A phenylalanine side chain sits beside a leucine and an isoleucine on the helical face of our target, the Gins51 C-terminal domain-containing protein from Candidatus Marsarchaeota group 2.

Target sequence: MKPYEVFEYISNIVKSEFETETLQKLDDEFYNNVFSIVIDNNDELAKYFLNLLSEQLVLLFAIRLTKVINGAESKLATKKERYVFHKYDEFRRALKMLVATLRQPYASERGSSKMLVLFNTQLEPFVDSELNSLGPFEKSDMAYIPEEDALVLSRYGIVDVLLGE

The starting design is a 90-residue, three-helix minibinder: MKKEERKMLRSIFDLQQAGGASSELIRAMLRLFFAYLLVPEVIKELKEEIAKGSPNKKGIEKLIEKLEERAEKIEEAFEKVAEEAKEEAQ

Predicted complex (target, then binder):
């Protein structure tokens, strides 16, 4: 099978994967077979198609993972995919256990509190605890930033806390 | 699949089929999709904890609001990258 034929083959599989809420059956050797076809062709065109195929296969996997997260049965997944889905299940169970610790009385309003800080040094742009991009900052800049970030930066001497919210 | 998940994945597929979009932008969209995918799972677990009668209900509701805001920001970032990728493909 030539590389462009592999690309069309995978494209058709992706189209079919969009059409159902269940997984298509893929043989355990599916991913190995696809890469083997391209790798065995040593020309420059094969290298170009390997990049395209990698991105397509990640998309195919993303669709299949999304289905499994939404409840699809994973028995039709390849062995390699089932390994990854098992790791996701471990993450989800750990998340459930972590969320259960919130049964302790706890005021969570600290995440919405902001503090006025004075920067003691330059700081490159960073993502704060609320996923906002902050900075860059220069020495002597002042800003309102989330309490959690302010306390961390203060601990390392990067800012002085001037006012709490 | 949820409607927005399907829309995002379809957008990536259509750009790959059209060609012209750089691998950098396609991979950025995939990364943003994976980040987007996990937020509803965290929200689901938090809502289930509230349903069990958690004494931290107010705190958990505030966290859910922040997570919903984060999901919106991820979705907006995805759309910006998708628009840039469409312009490259043209």
């Amino acid at each position: 099978m030539k590389p462009y034929e592999v690309f069309e083959y995978i494209s058709n599989i992706v189209k079919s994967e969009f059409e159902t809420e269940t997984l298509q059956k893929l043989d355990d050797e599916f991913y190995n077979n696809v890469f083997s076809i391209v790798i065995d062709n040593n020309d420059e065109l094969a290298k170009y198609f390997l990049n395209l195929l990698s991105e397509q296969l990640v998309l195919l996997f993303a669709i299949r993972l999304t289905k499994v997260i939404n409840g699809a049965e994973s028995k039709l997944a390849t062995k390699k995919e089932r390994y990854v889905f098992h790791k996701y299940d471990e993450f989800r169970r750990a998340l459930k256990m972590l969320v259960a610790t919130l049964r302790q009385p706890y005021a969570s309003e600290r995440g919405s509190s902001k503090m006025l800080v004075l920067f003691n040094t330059q700081l490159e742009p960073f993502v704060d605890s609320e996923l906002n991009s902050l900075g860059p900052f220069e020495k002597s800049d002042m800003a309102y930033i989330p309490e959690e970030d302010a306390l961390v930066l203060s601990r390392y001497g990067i800012v002085d806390v001037l006012l709490g919210e | 699949m949820k409607k927005e998940e399907r829309k995002m994945l379809r957008s990536i597929f259509d750009l790959q089929q059209a060609g012209g979009a750089s691998s950098e932008l396609i991979r950025a969209m995939l990364r943003l999709f994976f980040a987007y995918l996990l937020v509803p799972e965290v929200i689901k677990e938090l809502k289930e904890e509230i349903a069990k009668g958690s004494p931290n209900k107010k705190g958990i509701e505030k966290l859910i609001e922040k997570l919903e805001e984060r999901a919106e920001k991820i979705e907006e970032a995805f759309e910006k990258v998708a628009e840039e990728a469409k312009e490259e493909a043209q």

All structures and binding effects here are computed, and only experiments could confirm them. Each variant mutates the parent, the best binder so far, and is compared with it. The parent changes only where stated.

## Variant 1

Would swapping the parent for the M1R, E45M, S54A variant improve predicted binding?

Result: No, a large setback. The binder's N-terminal Met1 nestles against target Phe18, Ile63 and Thr66. Arg1 leaves this largely nonpolar patch, and the pose shifts. Met45 in helix 2 adds target Arg92 and Val99, and loop residue Ala54 meets target Arg103, so losing Met1 is the likelier cause.

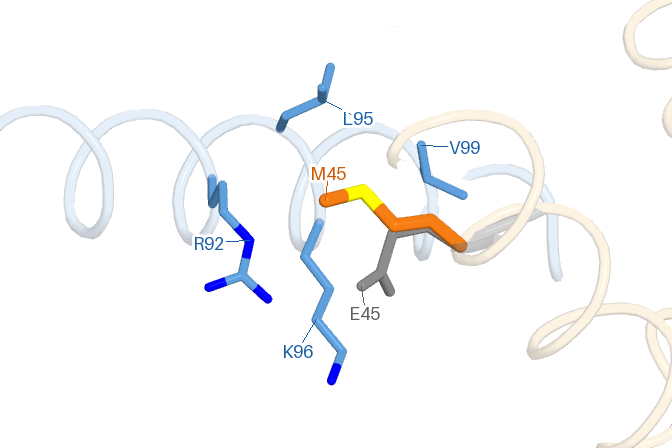
E45M near target Arg92, Leu95, Lys96 and Val99, parent overlaid on the new pose, with the old side chain gray, the new orange and target residues blue. Only one of the repeated predictions is pictured each time, with dashes for its possible hydrogen bonds; only those that persist from model to model count as bonds in the text.

## Variant 2

Would Q16F with G59A be a predicted gain or loss?

Result: Neither one. In helix 1, Gln16 hydrogen-bonds to the target's Glu55 backbone. Phe16 gives that up but reaches target Phe7 and Leu59, plausibly an even trade. Ala59 in helix 3 picks up target Leu163.

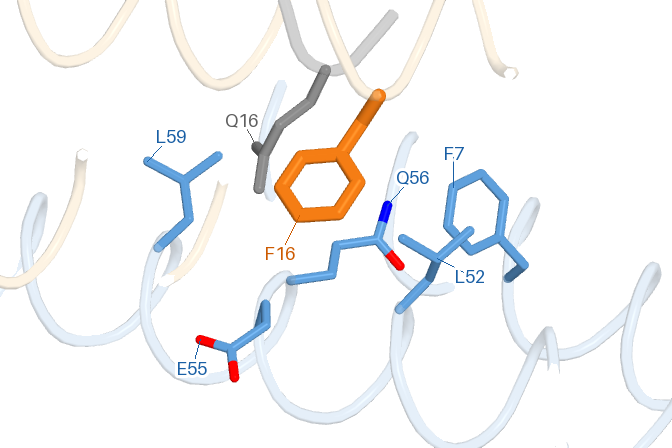
Q16F beside target Phe7, Glu55, Gln56 and Leu59.

## Variant 3

Does modelled binding survive E41R, P55K and I60R intact?

Result: Yes, intact. Position 41 in helix 2 switches its hydrogen bond from target Tyr88 to Asn70 as the pose shifts. Loop residue Lys55 loses proline's contact with target Arg103, and position 60 in helix 3 stays unengaged.

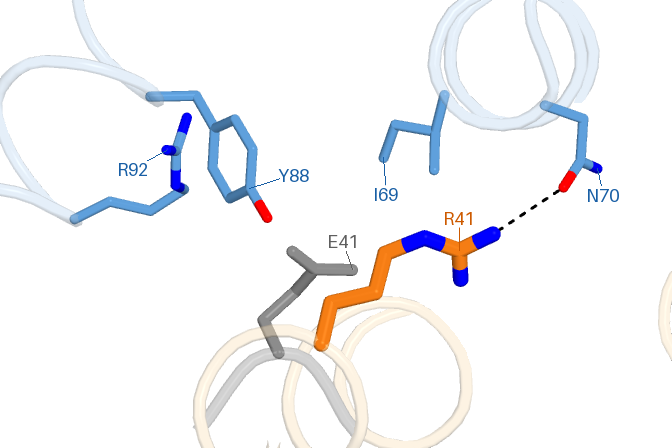
E41R among target Ile69, Asn70, Tyr88 and Arg92.

## Variant 4

True or false: F33W, S54G and K66H would boost predicted affinity.

Result: False; it goes down. Phe33 in helix 2 covers target Ala62 and Thr66, but Trp33 keeps only Thr66, perhaps being too bulky to sit close. Gly54 loses a faint touch on target Arg103, and His66 in helix 3 merely grazes target Leu118.

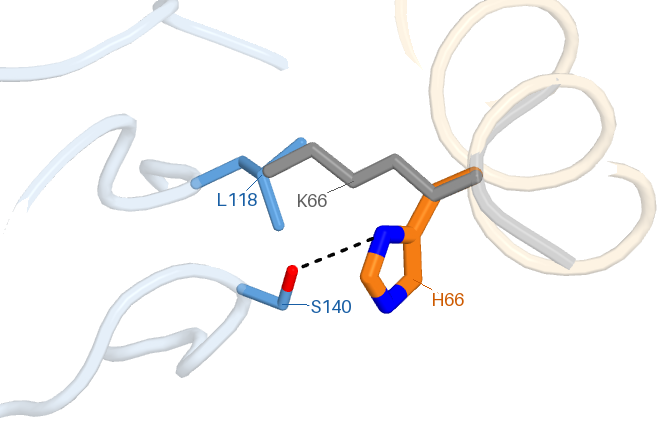
K66H near target Leu118 and Ser140, parent overlaid on the new pose.

## Variant 5

Would R6Y, F13L and L46R improve our hit in the model?

Result: No, a large setback, with no reliable binding mode. In the parent's helix 1, Arg6 pairs with target Glu21 and Phe13 lies against target Val14, Lys15, Phe18 and Leu59. Leu46 in helix 2 covers target Val99. Removing a salt bridge, shrinking a ring or putting charge against valine could each be responsible.

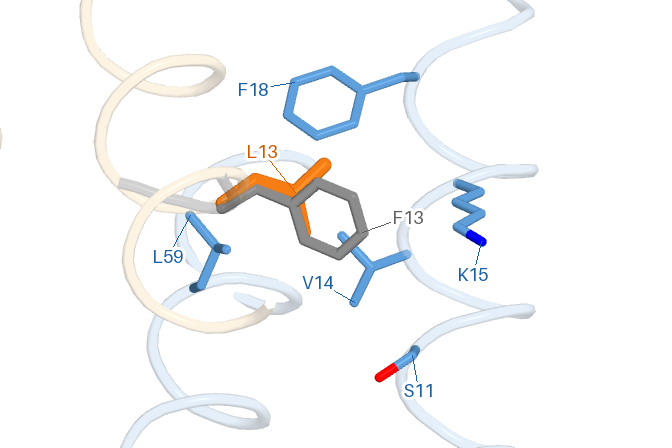
F13L laid onto the parent's pose, near target Val14, Lys15, Phe18 and Leu59.

## Variant 6

Are E49I and K73S expected to bring a gain or a loss?

Result: A loss. Ile49 in helix 2 keeps target Val99 but cannot form glutamate's salt bridge with target Arg103. Position 73 in helix 3 has no lasting contact either way, which points toward position 49, though variant 3 tolerates losing that bridge.

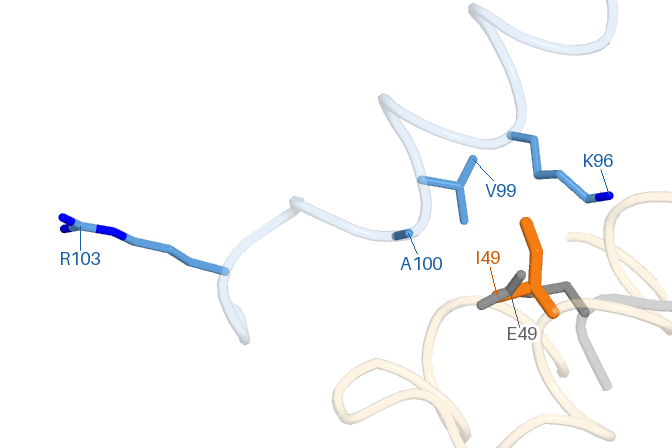
E49I beside target Val99 and Arg103.

## Variant 7

Does predicted binding withstand M1K and Q16A?

Result: No, it weakens sharply. Like arginine, Lys1 abandons methionine's patch, and the binder's Glu5 and Arg6 lose their links to target Asn70 and Glu21. Ala16 also forfeits the hydrogen bond to target Glu55. Charge seems ill-suited to position 1.

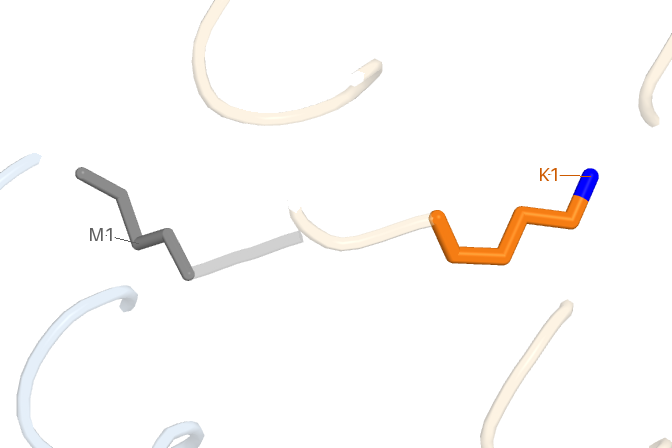
M1K, parent overlaid on the new pose, with no target residue close enough to draw.

## Variant 8

True or false: E45F with G59T would raise computed affinity.

Result: False; it stays level. Phe45 extends beyond target Leu95 and Lys96 to Arg92 and Val99, but the binder's Glu41 loses target Ile69 and Tyr88, possibly cancelling any benefit. Thr59 remains unengaged.

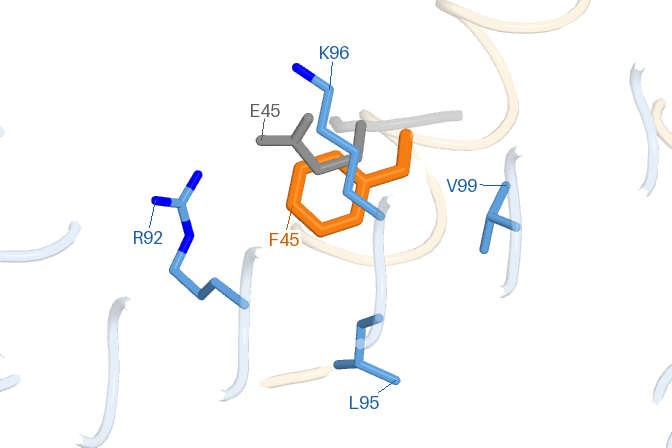
E45F against target Arg92, Leu95, Lys96 and Val99.

## Variant 9

Would the F13G, V42Y, R70A variant be a predicted improvement?

Result: No, a large setback, and its placement is uncertain. Gly13 removes the ring beside target Phe18 and may loosen helix 1. Tyr42 in helix 2 could crowd target Leu95, where valine rests. Arg70 in helix 3 has no stable contact to lose.

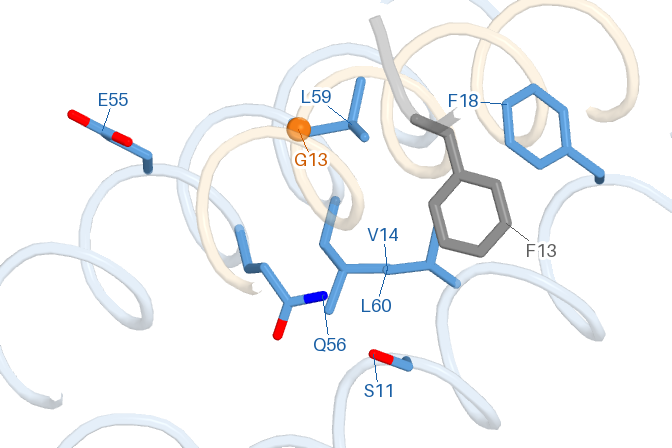
F13G laid onto the parent's pose, near target Val14, Phe18 and Leu59.

## Variant 10

Would E5D, F34L and K52E be a modelled gain or loss?

Result: A loss. The shorter Asp5 in helix 1 drops the hydrogen bond to target Asn70. In helix 2, Leu34 only brushes target Ala62, whereas phenylalanine covers it and Val58. Glu52 turns repulsion from target Arg103 into a salt bridge, apparently too little to compensate.

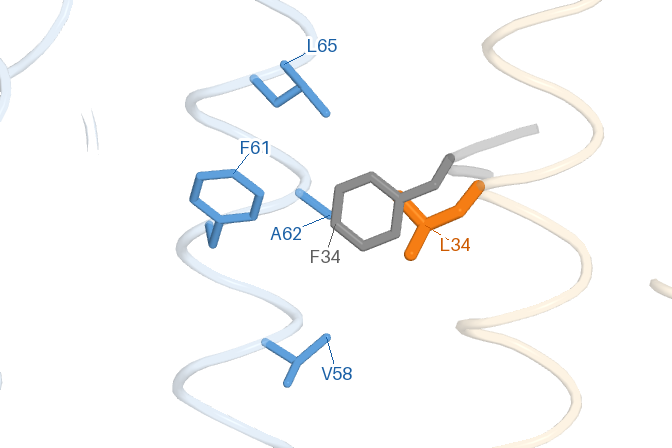
F34L near target Val58, Ala62 and Leu65.

## Variant 11

Does computed binding survive E5Q and L63Q?

Result: Yes, and it improves. Gln5 sheds glutamate's charge but retains its reach, keeping target Thr66 and Asn70. In helix 3, Gln63 hydrogen-bonds to the target's Gly164 backbone, where leucine made no contact. Either could help, and both carry forward in the new parent.

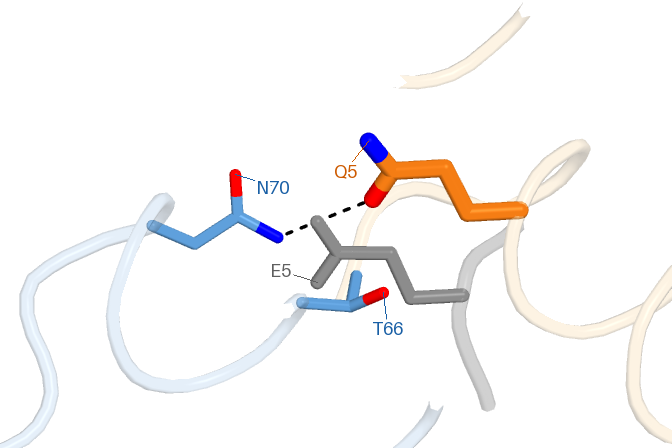
E5Q beside target Thr66 and Asn70.

## Variant 12

True or false: M1F, Q16F and F34Y would boost predicted affinity.

Result: False; it falls steeply. Phe1 keeps methionine's contacts and adds target Lys67, while Phe16 again loses its hydrogen bond. Tyr34 bonds to the target backbone at Val58 and Ala62 but brings a hydroxyl into a nonpolar spot. The binder's Leu9 and Phe13 lose target Leu59 and Phe18, respectively, suggesting the changes unseat helix 1.

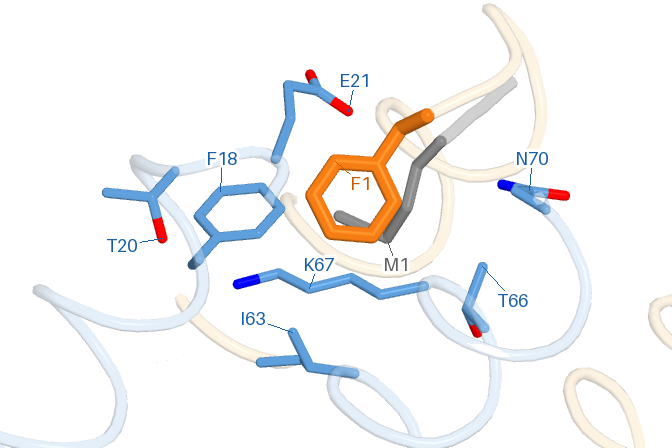
M1F among target Phe18, Ile63, Thr66 and Lys67.

## Variant 13

Would swapping in S23H, P40M and E45Q improve predicted binding?

Result: Yes, an improvement. All three lie in helix 2. His23 keeps serine's hydrogen bond to target Glu55 and also leans on target Asn51 and Leu52. Gln45 adds hydrogen bonds to the target backbone at Arg92 and Lys96. Met40 makes no contact, though replacing proline may steady the helix. The credit cannot be divided, and this becomes the parent.

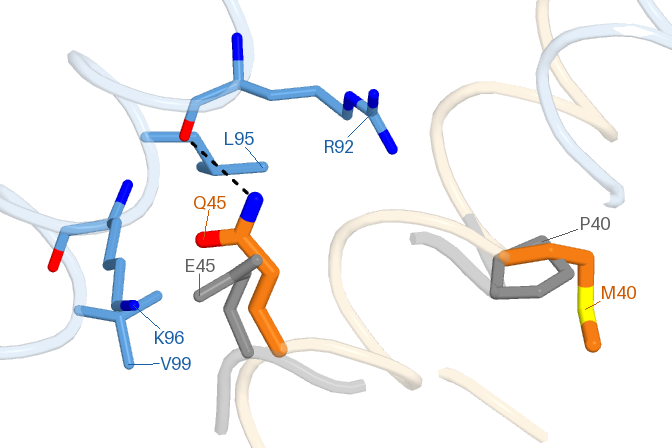
E45Q and P40M, with target Arg92, Leu95, Lys96 and Val99.

## Variant 14

Would V42H, Q45M and R70F be a computed gain or loss?

Result: A loss. His42 keeps target Leu95 but loses Leu163, and Met45 cannot make glutamine's hydrogen bonds. Arg70 now bonds to target Asn120 and Asp160, and Phe70 reaches neither. Each mutation gives something up, so any could contribute.

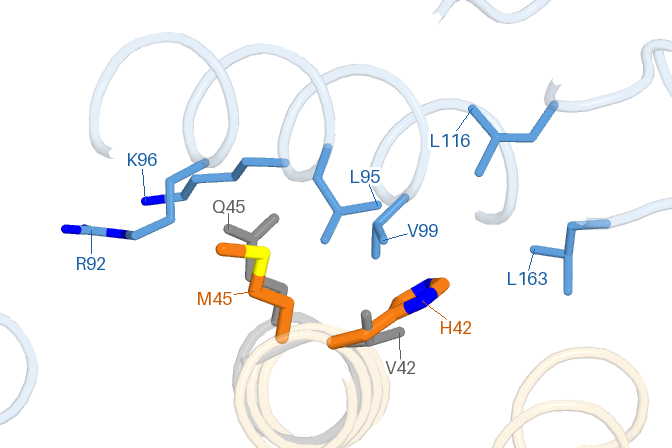
Q45M and V42H near target Arg92, Leu95, Lys96 and Leu163.

## Variant 15

Does modelled binding come through R10M and E75I intact?

Result: Yes, intact. Met10 in helix 1 rests against target Phe18 as arginine does, suggesting that the carbon chain matters more than the charge. Position 75 in helix 3 stays off the interface.

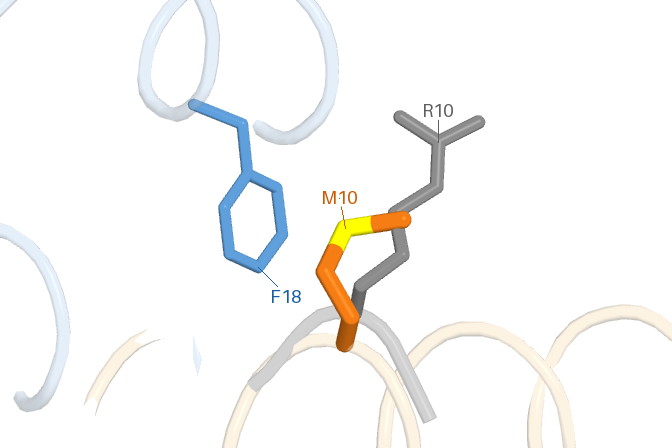
R10M beside target Phe18.

## Variant 16

True or false: R27T, L38M and K86R would lift predicted affinity.

Result: False; it holds level. In helix 2, Thr27 loses arginine's bonds to target Asn51 and Glu55, while Met38 keeps target Met142 but loses Phe91. Position 86 in helix 3 stays unengaged. Contacts gained elsewhere, including the binder's Val39 with target Leu162, may compensate.

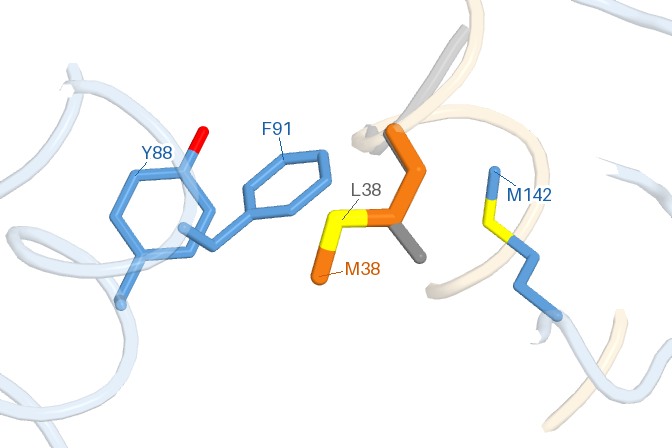
L38M near target Tyr88, Phe91 and Met142.

## Variant 17

Would M1F, L9M and F13H give a better predicted binder?

Result: No, a large setback. Phe1 adds target Lys67 but loses the backbone hydrogen bond to target Glu21. Met9 in helix 1 keeps leucine's partners and adds target Thr66. His13 loses target Ser11 and Lys15, and its polar ring probably suits Phe18 and Leu59 poorly, though Phe1 is also suspect.

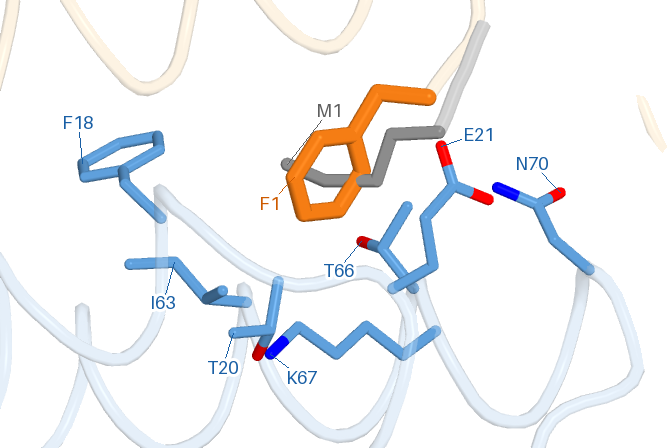
M1F beside target Phe18, Glu21, Ile63 and Lys67.

## Variant 18

Would Q16P, H23E and Q63D be a predicted gain or loss?

Result: A loss. Pro16 trades target Glu55 and Gln56 for Phe7 and may distort helix 1. Glu23 keeps only target Asn51, plausibly repelled by Glu55. Asp63 loses what are now only glancing contacts with target Leu162 and Glu165.

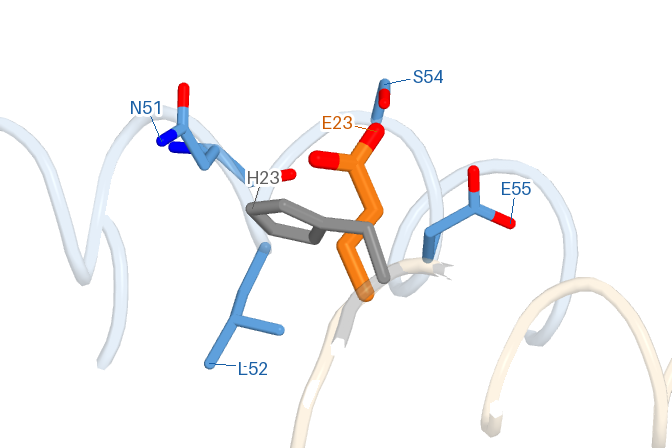
H23E near target Asn51, Leu52 and Glu55, parent overlaid on the new pose.

## What the target wants

The best design is variant 13, carrying E5Q, S23H, P40M, E45Q and L63Q. It is predicted to bind better than the start, with a confidently modelled interface.

Final sequence: MKKEQRKMLRSIFDLQQAGGASHELIRAMLRLFFAYLLVMEVIKQLKEEIAKGSPNKKGIEKQIEKLEERAEKIEEAFEKVAEEAKEEAQ

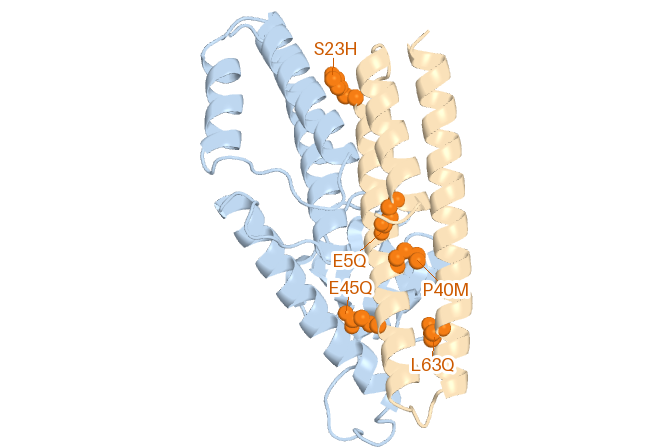
The final complex, target pale blue and binder pale orange, with side chains that differ from the start as orange spheres.

Because mutations come in groups, single-position preferences are inferences. The predictions favor a nonpolar core: the binder's Met1, Leu9 and Phe13 around target Phe18, Leu59 and Ile63, with its Leu30, Phe33 and Phe34 along target Val58 to Ala62. The binder's Val42 and Leu46 cover a further patch at target Leu95, Val99 and Leu163.

Around that core, they favor polar binder side chains with enough reach: Gln5 toward target Asn70, His23 toward Glu55, Gln45 toward the Arg92 and Lys96 backbone, and Glu49 toward Arg103. Binder positions 10, 27 and 38 appear more forgiving.

Above all, the predictions argue against replacing the binder's Met1 or Phe13, since every variant that does so fares far worse. They also discourage resizing its rings at 33 and 34, putting proline at 16, or placing an acid opposite target Glu55.